Mutating a minibinder against a Persicobacteraceae lipopolysaccharide-assembly protein

The target is a lipopolysaccharide-assembly protein from Persicobacteraceae, or possibly one domain of it: MNKFKLYIGNLLFIAASTFLFSGCGFYSFTGASIDYSKVRTISIGTFYDESNAGPANLSQDFTNAIRDYFQQNTSLALVDEEGDLQIEGIITGYRFSPQAPQSGGNQNIDGADAAGVERLTITVKADYINNSDDTFDFENKSFSFFDDYDPNSQDRSSAEQNLIPVITDQIILDIFNATVANW

The starting minibinder is: DDPIELKVRRFKFSRPPNPPYLVRVKRNGEMKPLYFPFDAKRLEFEFQGRRYVVERRGDEFFVREI

Computed backbone of the complex, before any changes:
């Protein structure tokens, strides 16, 4: 009887402590690798598409997306140039490739569907500078991600519209984690 | 008395009018960025109560106290 009441009391205390910590995490959450007393602005250069393979709007869409992401997920002010943090880069790869059937090649019961999928891979190279603390600076770092589609279900043009945002959002998250979050 | 350090980063993807180099000086745990114009060959600056000059020779940069 007393041990049961003690377990319930301990559980309630742990749950209440968890709620308290949730509030505190927000205040310092975005500054894990960043001293916001010294760093207030970020500049993100245009990511030109040097793959010669992507759609015409890829550079503009990627550049807008990464700028928006940093504005929405940090307290930093976006400036045109000479930010306390600086990110510059280029899109270096945009490539469709055929992929073998799923892992192991024969995930179907009888292996009747040996046809693979097509994979879009996008690669970006970036430079990062923190003018207050160069510990996490990098240059010429590659970020790459891919997503697949079934060419029997969609044509490539329709699939691109869905694949590109998924791929670029992950690349942007990877850049964010390498710069301001540093997981 | 810690000596001043010079750190130069080349932005491989920089385009005009942005300079291709970020020149940073570091002393006593503090950093100061120096923004060179494209055609500048030297820049005098004050840092931590001392006066310095950075001189550019091609793609190389040198710092000294003056």
């Amino acid at each position: 009887m007393n041990k049961f009441k003690l377990y319930i009391g301990n559980l309630l205390f742990i749950a209440a402590s968890t709620f308290l910590f949730s509030g505190c995490g927000f205040y310092s959450f975005t500054g894990a690798s960043i001293d916001y007393s010294k760093v207030r602005t970020i500049s993100i250069g245009t990511f030109y598409d040097e793959s010669n393979a992507g759609p015409a709007n890829l550079s503009q869409d990627f550049t807008n997306a990464i700028r928006d992401y940093f504005q929405q997920n940090t307290s930093l002010a976006l400036v045109d140039e000479e930010g306390d943090l600086q990110i510059e880069g280029i899109i270096t790869g945009y490539r469709f490739s055929p992929q073998a059937p799923q892992s192991g090649g024969n995930q179907n019961i009888d292996g009747a569907d040996a046809a693979g999928v097509e994979r879009l891979t996008i690669t970006v190279k970036a430079d990062y500078i923190n003018n207050s603390d160069d510990t996490f600076d990098f240059e010429n770092k590659s970020f790459s991600f891919f997503d697949d589609y079934d060419p029997n279900s969609q044509d490539r043009s329709s699939a691109e519209q869905n694949l590109i945002p998924v791929i670029t959002d992950q690349i942007i998250l990877d850049i964010f984690n390498a710069t301001v979050a540093n997981w | 008395d810690d000596p001043i350090e010079l750190k130069v980063r080349r932005f491989k993807f920089s385009r005009p009018p942005n300079p291709p180099y970020l020149v940073r000086v570091k002393r006593n745990g503090e950093m100061k960025p120096l923004y060179f114009p494209f055609d500048a060959k030297r820049l005098e600056f004050e840092f931590q109560g001392r006066r310095y000059v950075v001189e550019r020779r091609g793609d190389e940069f040198f710092v000294r106290e003056i």

All structures here are computed models, and the outcomes drawn from them are predictions, not measurements.

The first candidate, L22F/R24E, is predicted to be deleterious. On the binder's second strand, L22 packs against target I129, while R24 hydrogen bonds to the backbone of target N130 and forms a salt bridge with D137. The mutant has no reliable pose, perhaps because glutamate brings a negative charge toward that aspartate.

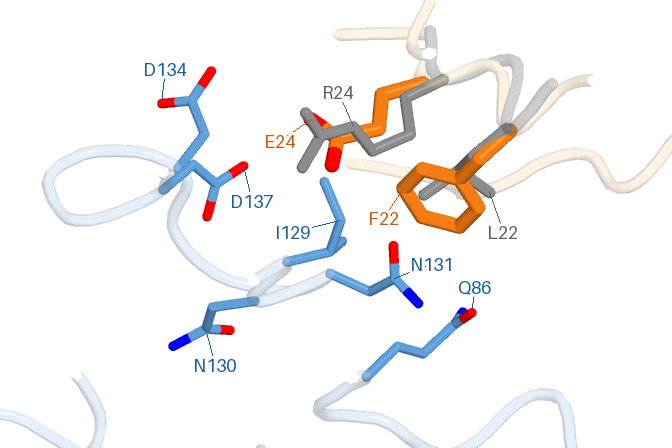
L22F/R24E overlaid on the starting pose near target I129, N130 and D137, with old side chains gray, new ones orange and target residues blue. The close-ups each come from a single predicted structure, whose polar contacts are dashed; only those that persist from model to model count as bonds in the text.

With R15H/P33E, predicted affinity is lower. Binder R15, in a loop, lies against target Y48 and pairs with E50, and P33, on the third strand, rests on target N131. The model cannot place the mutant confidently. Histidine is shorter and mostly uncharged, so it probably cannot replace the salt bridge.

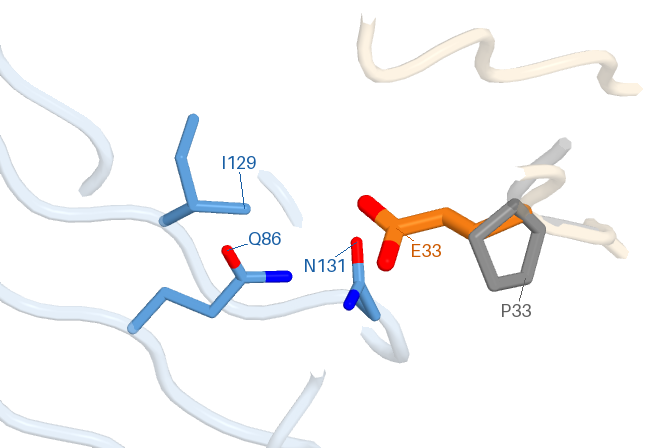
P33E overlaid on the starting pose near target Q86, I129 and N131.

M31G/Y35K is expected to hurt. On the binder's third strand, M31 covers the target loop from N131 to D134, and Y35 packs on target E82 and hydrogen bonds to N131. No dependable pose emerges, plausibly because both packing surfaces change at once.

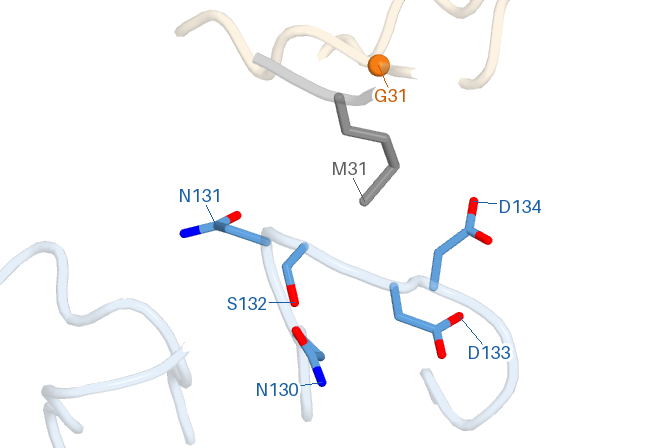
M31G beside target residues N130 to D134.

The predicted effect of F13A/R24I is negative. Binder F13 reaches from its loop onto target G89, I90 and K125 to D127. Alanine cannot cover that area, and isoleucine lacks the polar tip of R24. Either loss could explain why the binding mode becomes uncertain.

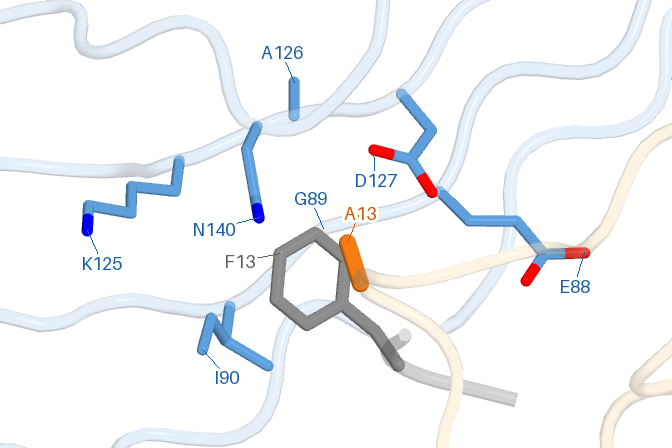
F13A near target G89, I90, K125 and D127.

R9S/F11P is predicted to be strongly beneficial. On the binder's first strand, R9 had salt bridges to target D137 and E139 and hydrogen bonds to the target backbone, while F11, in the following loop, packed on E88 and I129. Now S9 only grazes I129, P11 only grazes E88, and binder R15 leaves Y48.

The gain appears at binder K12, which forms a backbone hydrogen bond to target E88, a salt bridge with D127 and a hydrogen bond to N140. Proline may shape the loop and serine may make room for the lysine, though their roles cannot be separated. This becomes the best design so far, and the next candidates build on it.

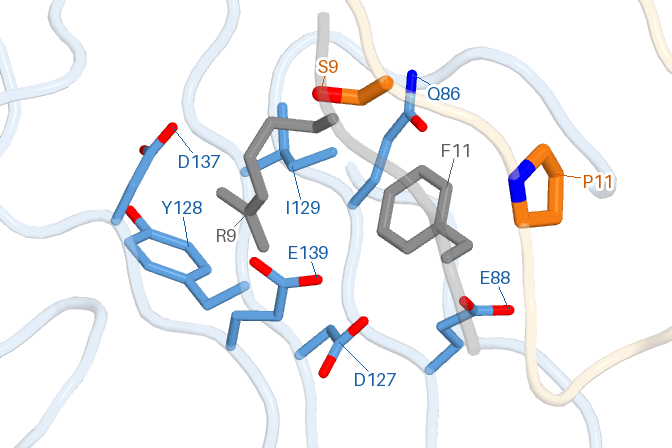
R9S/F11P near target E88, I129, D137 and E139.

Predicted affinity is much lower for F13R/M31Q. In the best design so far, F13 makes a backbone hydrogen bond to target E88 and packs across E88 to I90, K125 and D127. The mutant finds no trustworthy pose. A flexible, charged arginine may substitute poorly for the ring, and M31's packing on the target loop is altered too.

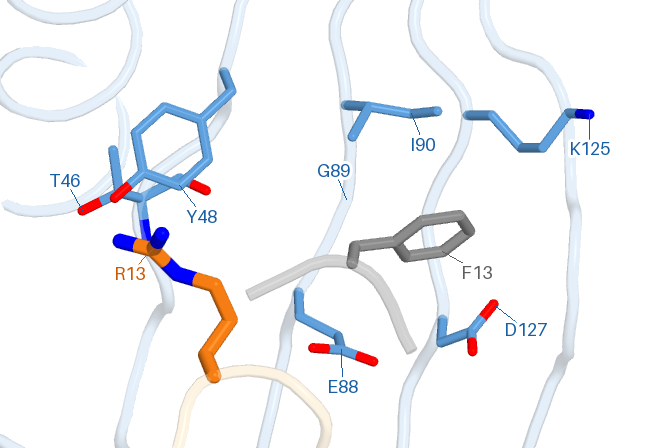
F13R overlaid on the earlier pose near target E88, G89, I90 and D127.

F13Q/L22E is predicted to be very harmful. It replaces the same ring with an amide, and puts a charge where the binder's leucine sat on target I129 and N131. The placement is unreliable, as might follow from making two hydrophobic side chains polar.

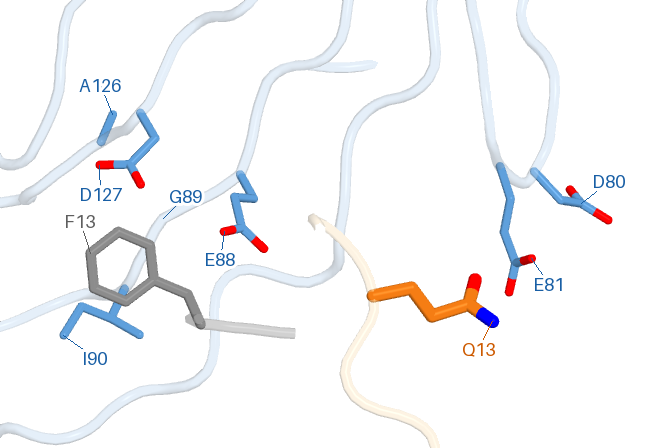
F13Q overlaid on the earlier pose near target E88, G89, I90 and D127.

For K12V/F13W, the predicted effect is strongly negative. V12 has no steady contact, giving up lysine's bonds to target E88, D127, E139 and N140. W13 still packs on E88 to I90 but misses K125 and D127, and binder residues 13 and 14 lose their backbone bonds to E88. Binder R15 picks up a salt bridge to target E81, apparently too little to compensate.

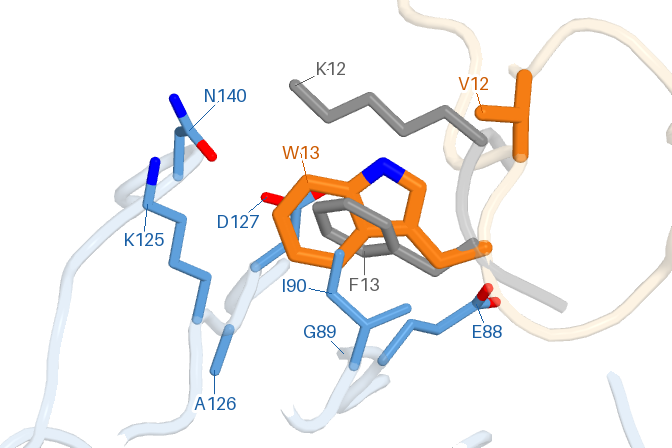
K12V/F13W near target E88, G89, I90, D127 and N140.

S9R/F13L is expected to hurt badly. The restored arginine forms salt bridges with target D127 and E139, but binder K12 loses its bonds to E88, D127 and N140, suggesting that the two positive side chains compete for one acidic patch. L13 touches target G89, A126 and D127 but no longer E88, I90 or K125.

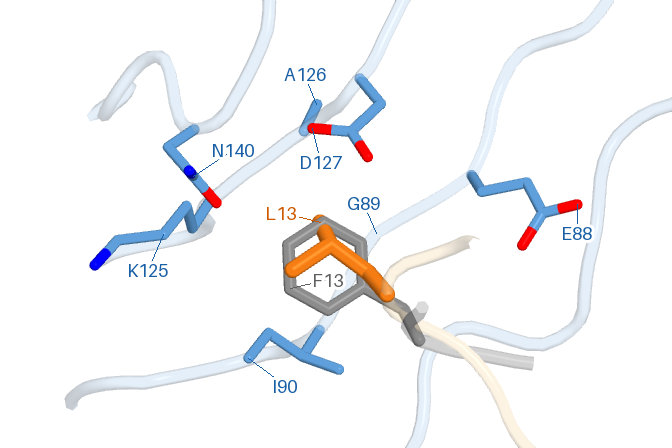
F13L near target G89, I90, A126 and D127.

K7R/R24N is predicted to be highly deleterious. Binder K7, on the first strand, pairs with target D134, and arginine keeps that charge. Asparagine, however, is neutral and probably too short to stand in for R24 against target I129, N130, N131 and D137. With no credible pose, that remains an inference.

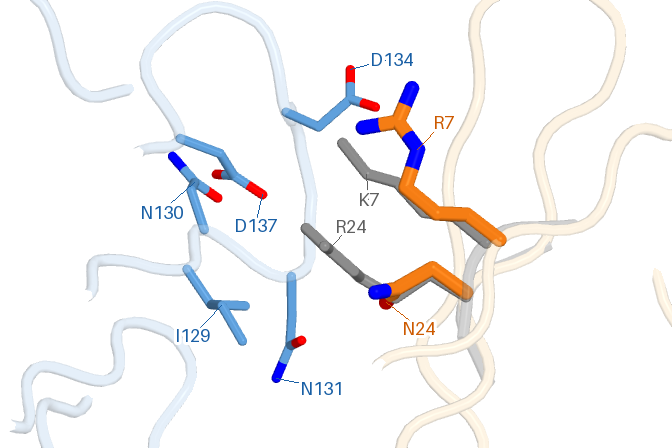
K7R/R24N overlaid on the earlier pose near target N130, D134 and D137.

Predicted affinity falls sharply with K26R/P33L. Binder K26, on the second strand, also pairs with target D134, and P33 sits on N131. The mutant cannot be placed with confidence. Since both charge and nonpolar character are kept, the contacts do not readily explain this.

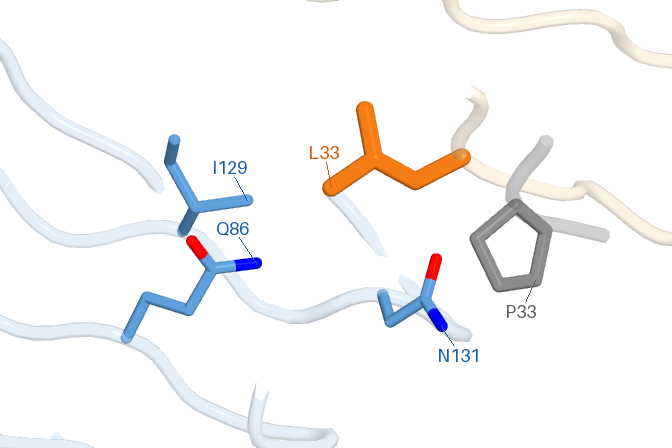
P33L near target Q86, I129 and N131.

S9D/F13A is predicted to do substantial harm. Binder S9 hardly contacts the target, but aspartate adds a negative charge where arginine once reached acidic residues. Alanine again strips the ring from the patch around target G89. Both may contribute to the unresolved pose.

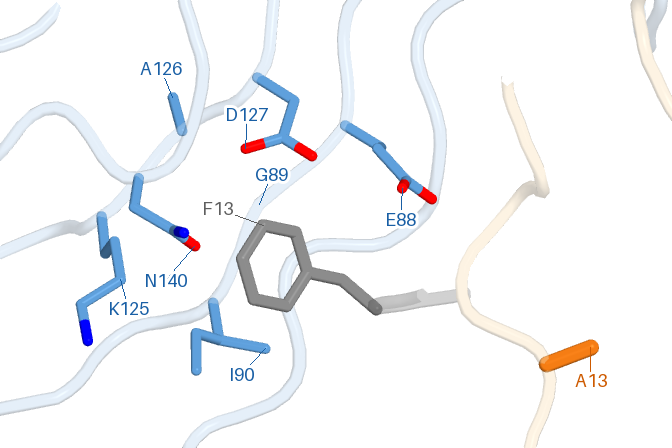
F13A overlaid on the earlier pose near target G89, I90, K125 and D127.

K12R/K26D has a large negative predicted effect, and its pose is uncertain. D26 would face target D134 with a like charge in place of a salt bridge. R12 stays positive, but whether it can match lysine's fit among target D127, E139 and N140 is left open.

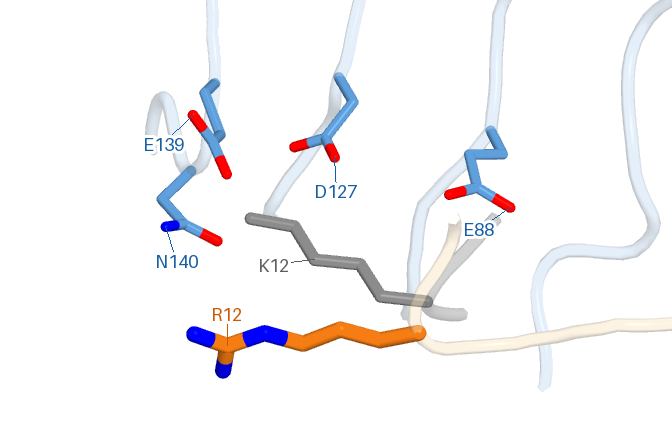
K12R overlaid on the earlier pose near target E88, D127, E139 and N140.

With K12F/M31Q, predicted affinity is far lower. F12 merely brushes target D127 and has no charge to offer the acidic patch. Q31 hydrogen bonds to the backbone of target N131 and packs on S132, but gives up methionine's contacts with D133 and D134. Binder R24 also slips off N131.

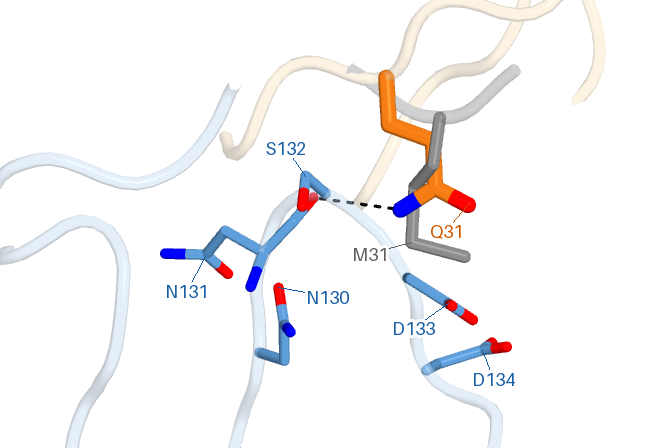
M31Q beside target residues N130 to D134.

S9V/Y35R is expected to hurt considerably. Valine replaces a binder serine that only skims target I129, and arginine replaces a tyrosine that packs on target E82 and hydrogen bonds to Q86 and N131. No convincing pose results. As with lysine earlier, a positive charge near E82 may be a poor trade for the ring and hydroxyl.

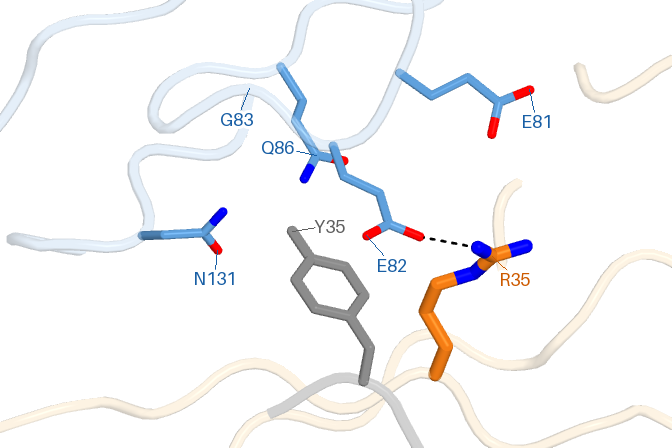
Y35R near target E82, Q86 and N131.

K12S/P33A is predicted to be severely deleterious. Serine has neither lysine's reach nor its charge for target D127 and E139, and alanine trims the binder's contact surface toward N131. Either change could account for the doubtful placement.

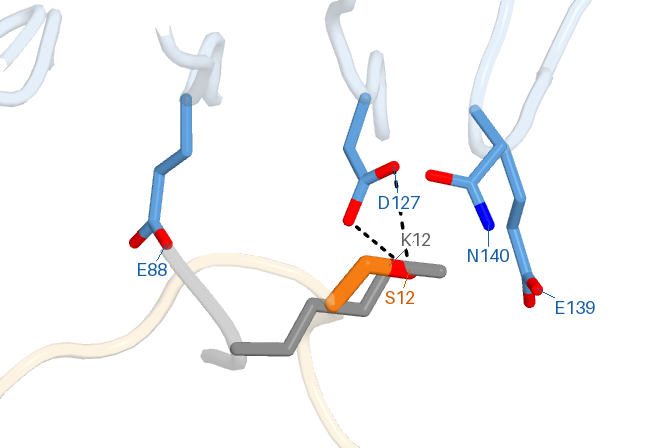
K12S near target E88, D127, E139 and N140.

F13Y/I66L is predicted to be helpful, and both mutations are kept. Y13 retains phenylalanine's backbone bond to target E88 and all its packing, and adds a hydrogen bond to N140. Position 66, at the binder's C-terminus, makes no steady contact either way. The tyrosine hydroxyl is therefore the likelier cause, although it is not tested alone.

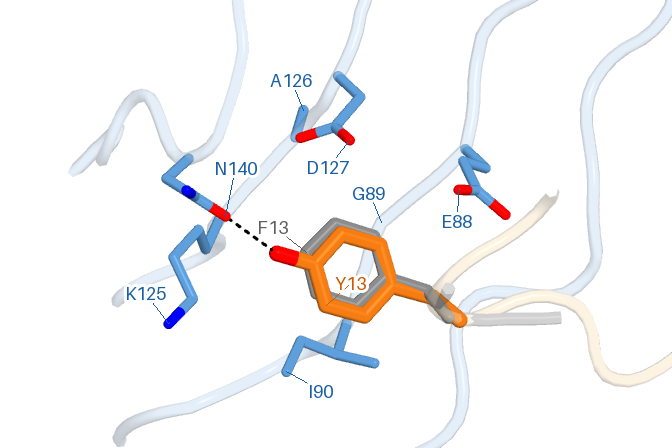
F13Y near target E88, G89, I90, K125, D127 and N140.

The best design overall carries R9S/F11P/F13Y/I66L, with a confidently modeled interface and much higher predicted affinity than the start: DDPIELKVSRPKYSRPPNPPYLVRVKRNGEMKPLYFPFDAKRLEFEFQGRRYVVERRGDEFFVREL

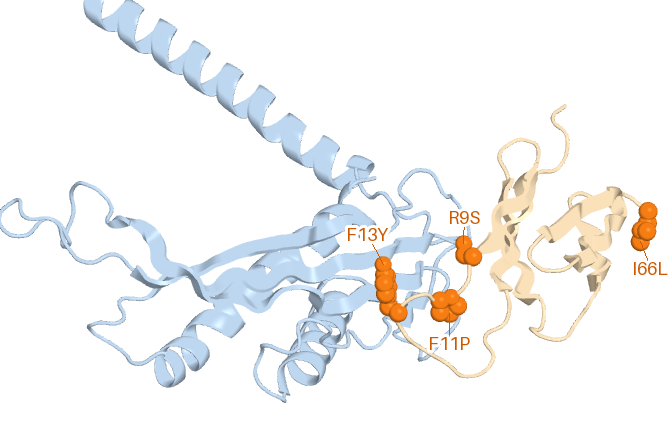
The final complex, with the target pale blue, the binder pale orange and the side chains that differ from the start as orange spheres.

For this target, the predictions favor a binder loop whose backbone at positions 12 to 14 hydrogen bonds to target E88. Position 12 suits a lysine reaching target D127, E139 and N140. Position 13 suits a six-membered aromatic ring over target E88 to I90, K125 and D127, with tyrosine also reaching N140. Serine at 9 and proline at 11 accompany this arrangement while making little contact themselves.

Around that loop, the favored design keeps positive side chains opposite target acids: K7 and K26 at D134, R24 at D137, and R15 at E50. Binder L22, M31, P33 and Y35 supply packing, all touching target N131, with the tyrosine adding hydrogen bonds.

The predictions disfavor acidic binder residues facing those acids, uncharged residues at 12 or 24, a potentially competing arginine at 9, and small, aliphatic, flexible polar or oversized side chains at 13. Because every candidate changes two positions, these preferences are inferred from pairs and remain uncertain for any single mutation.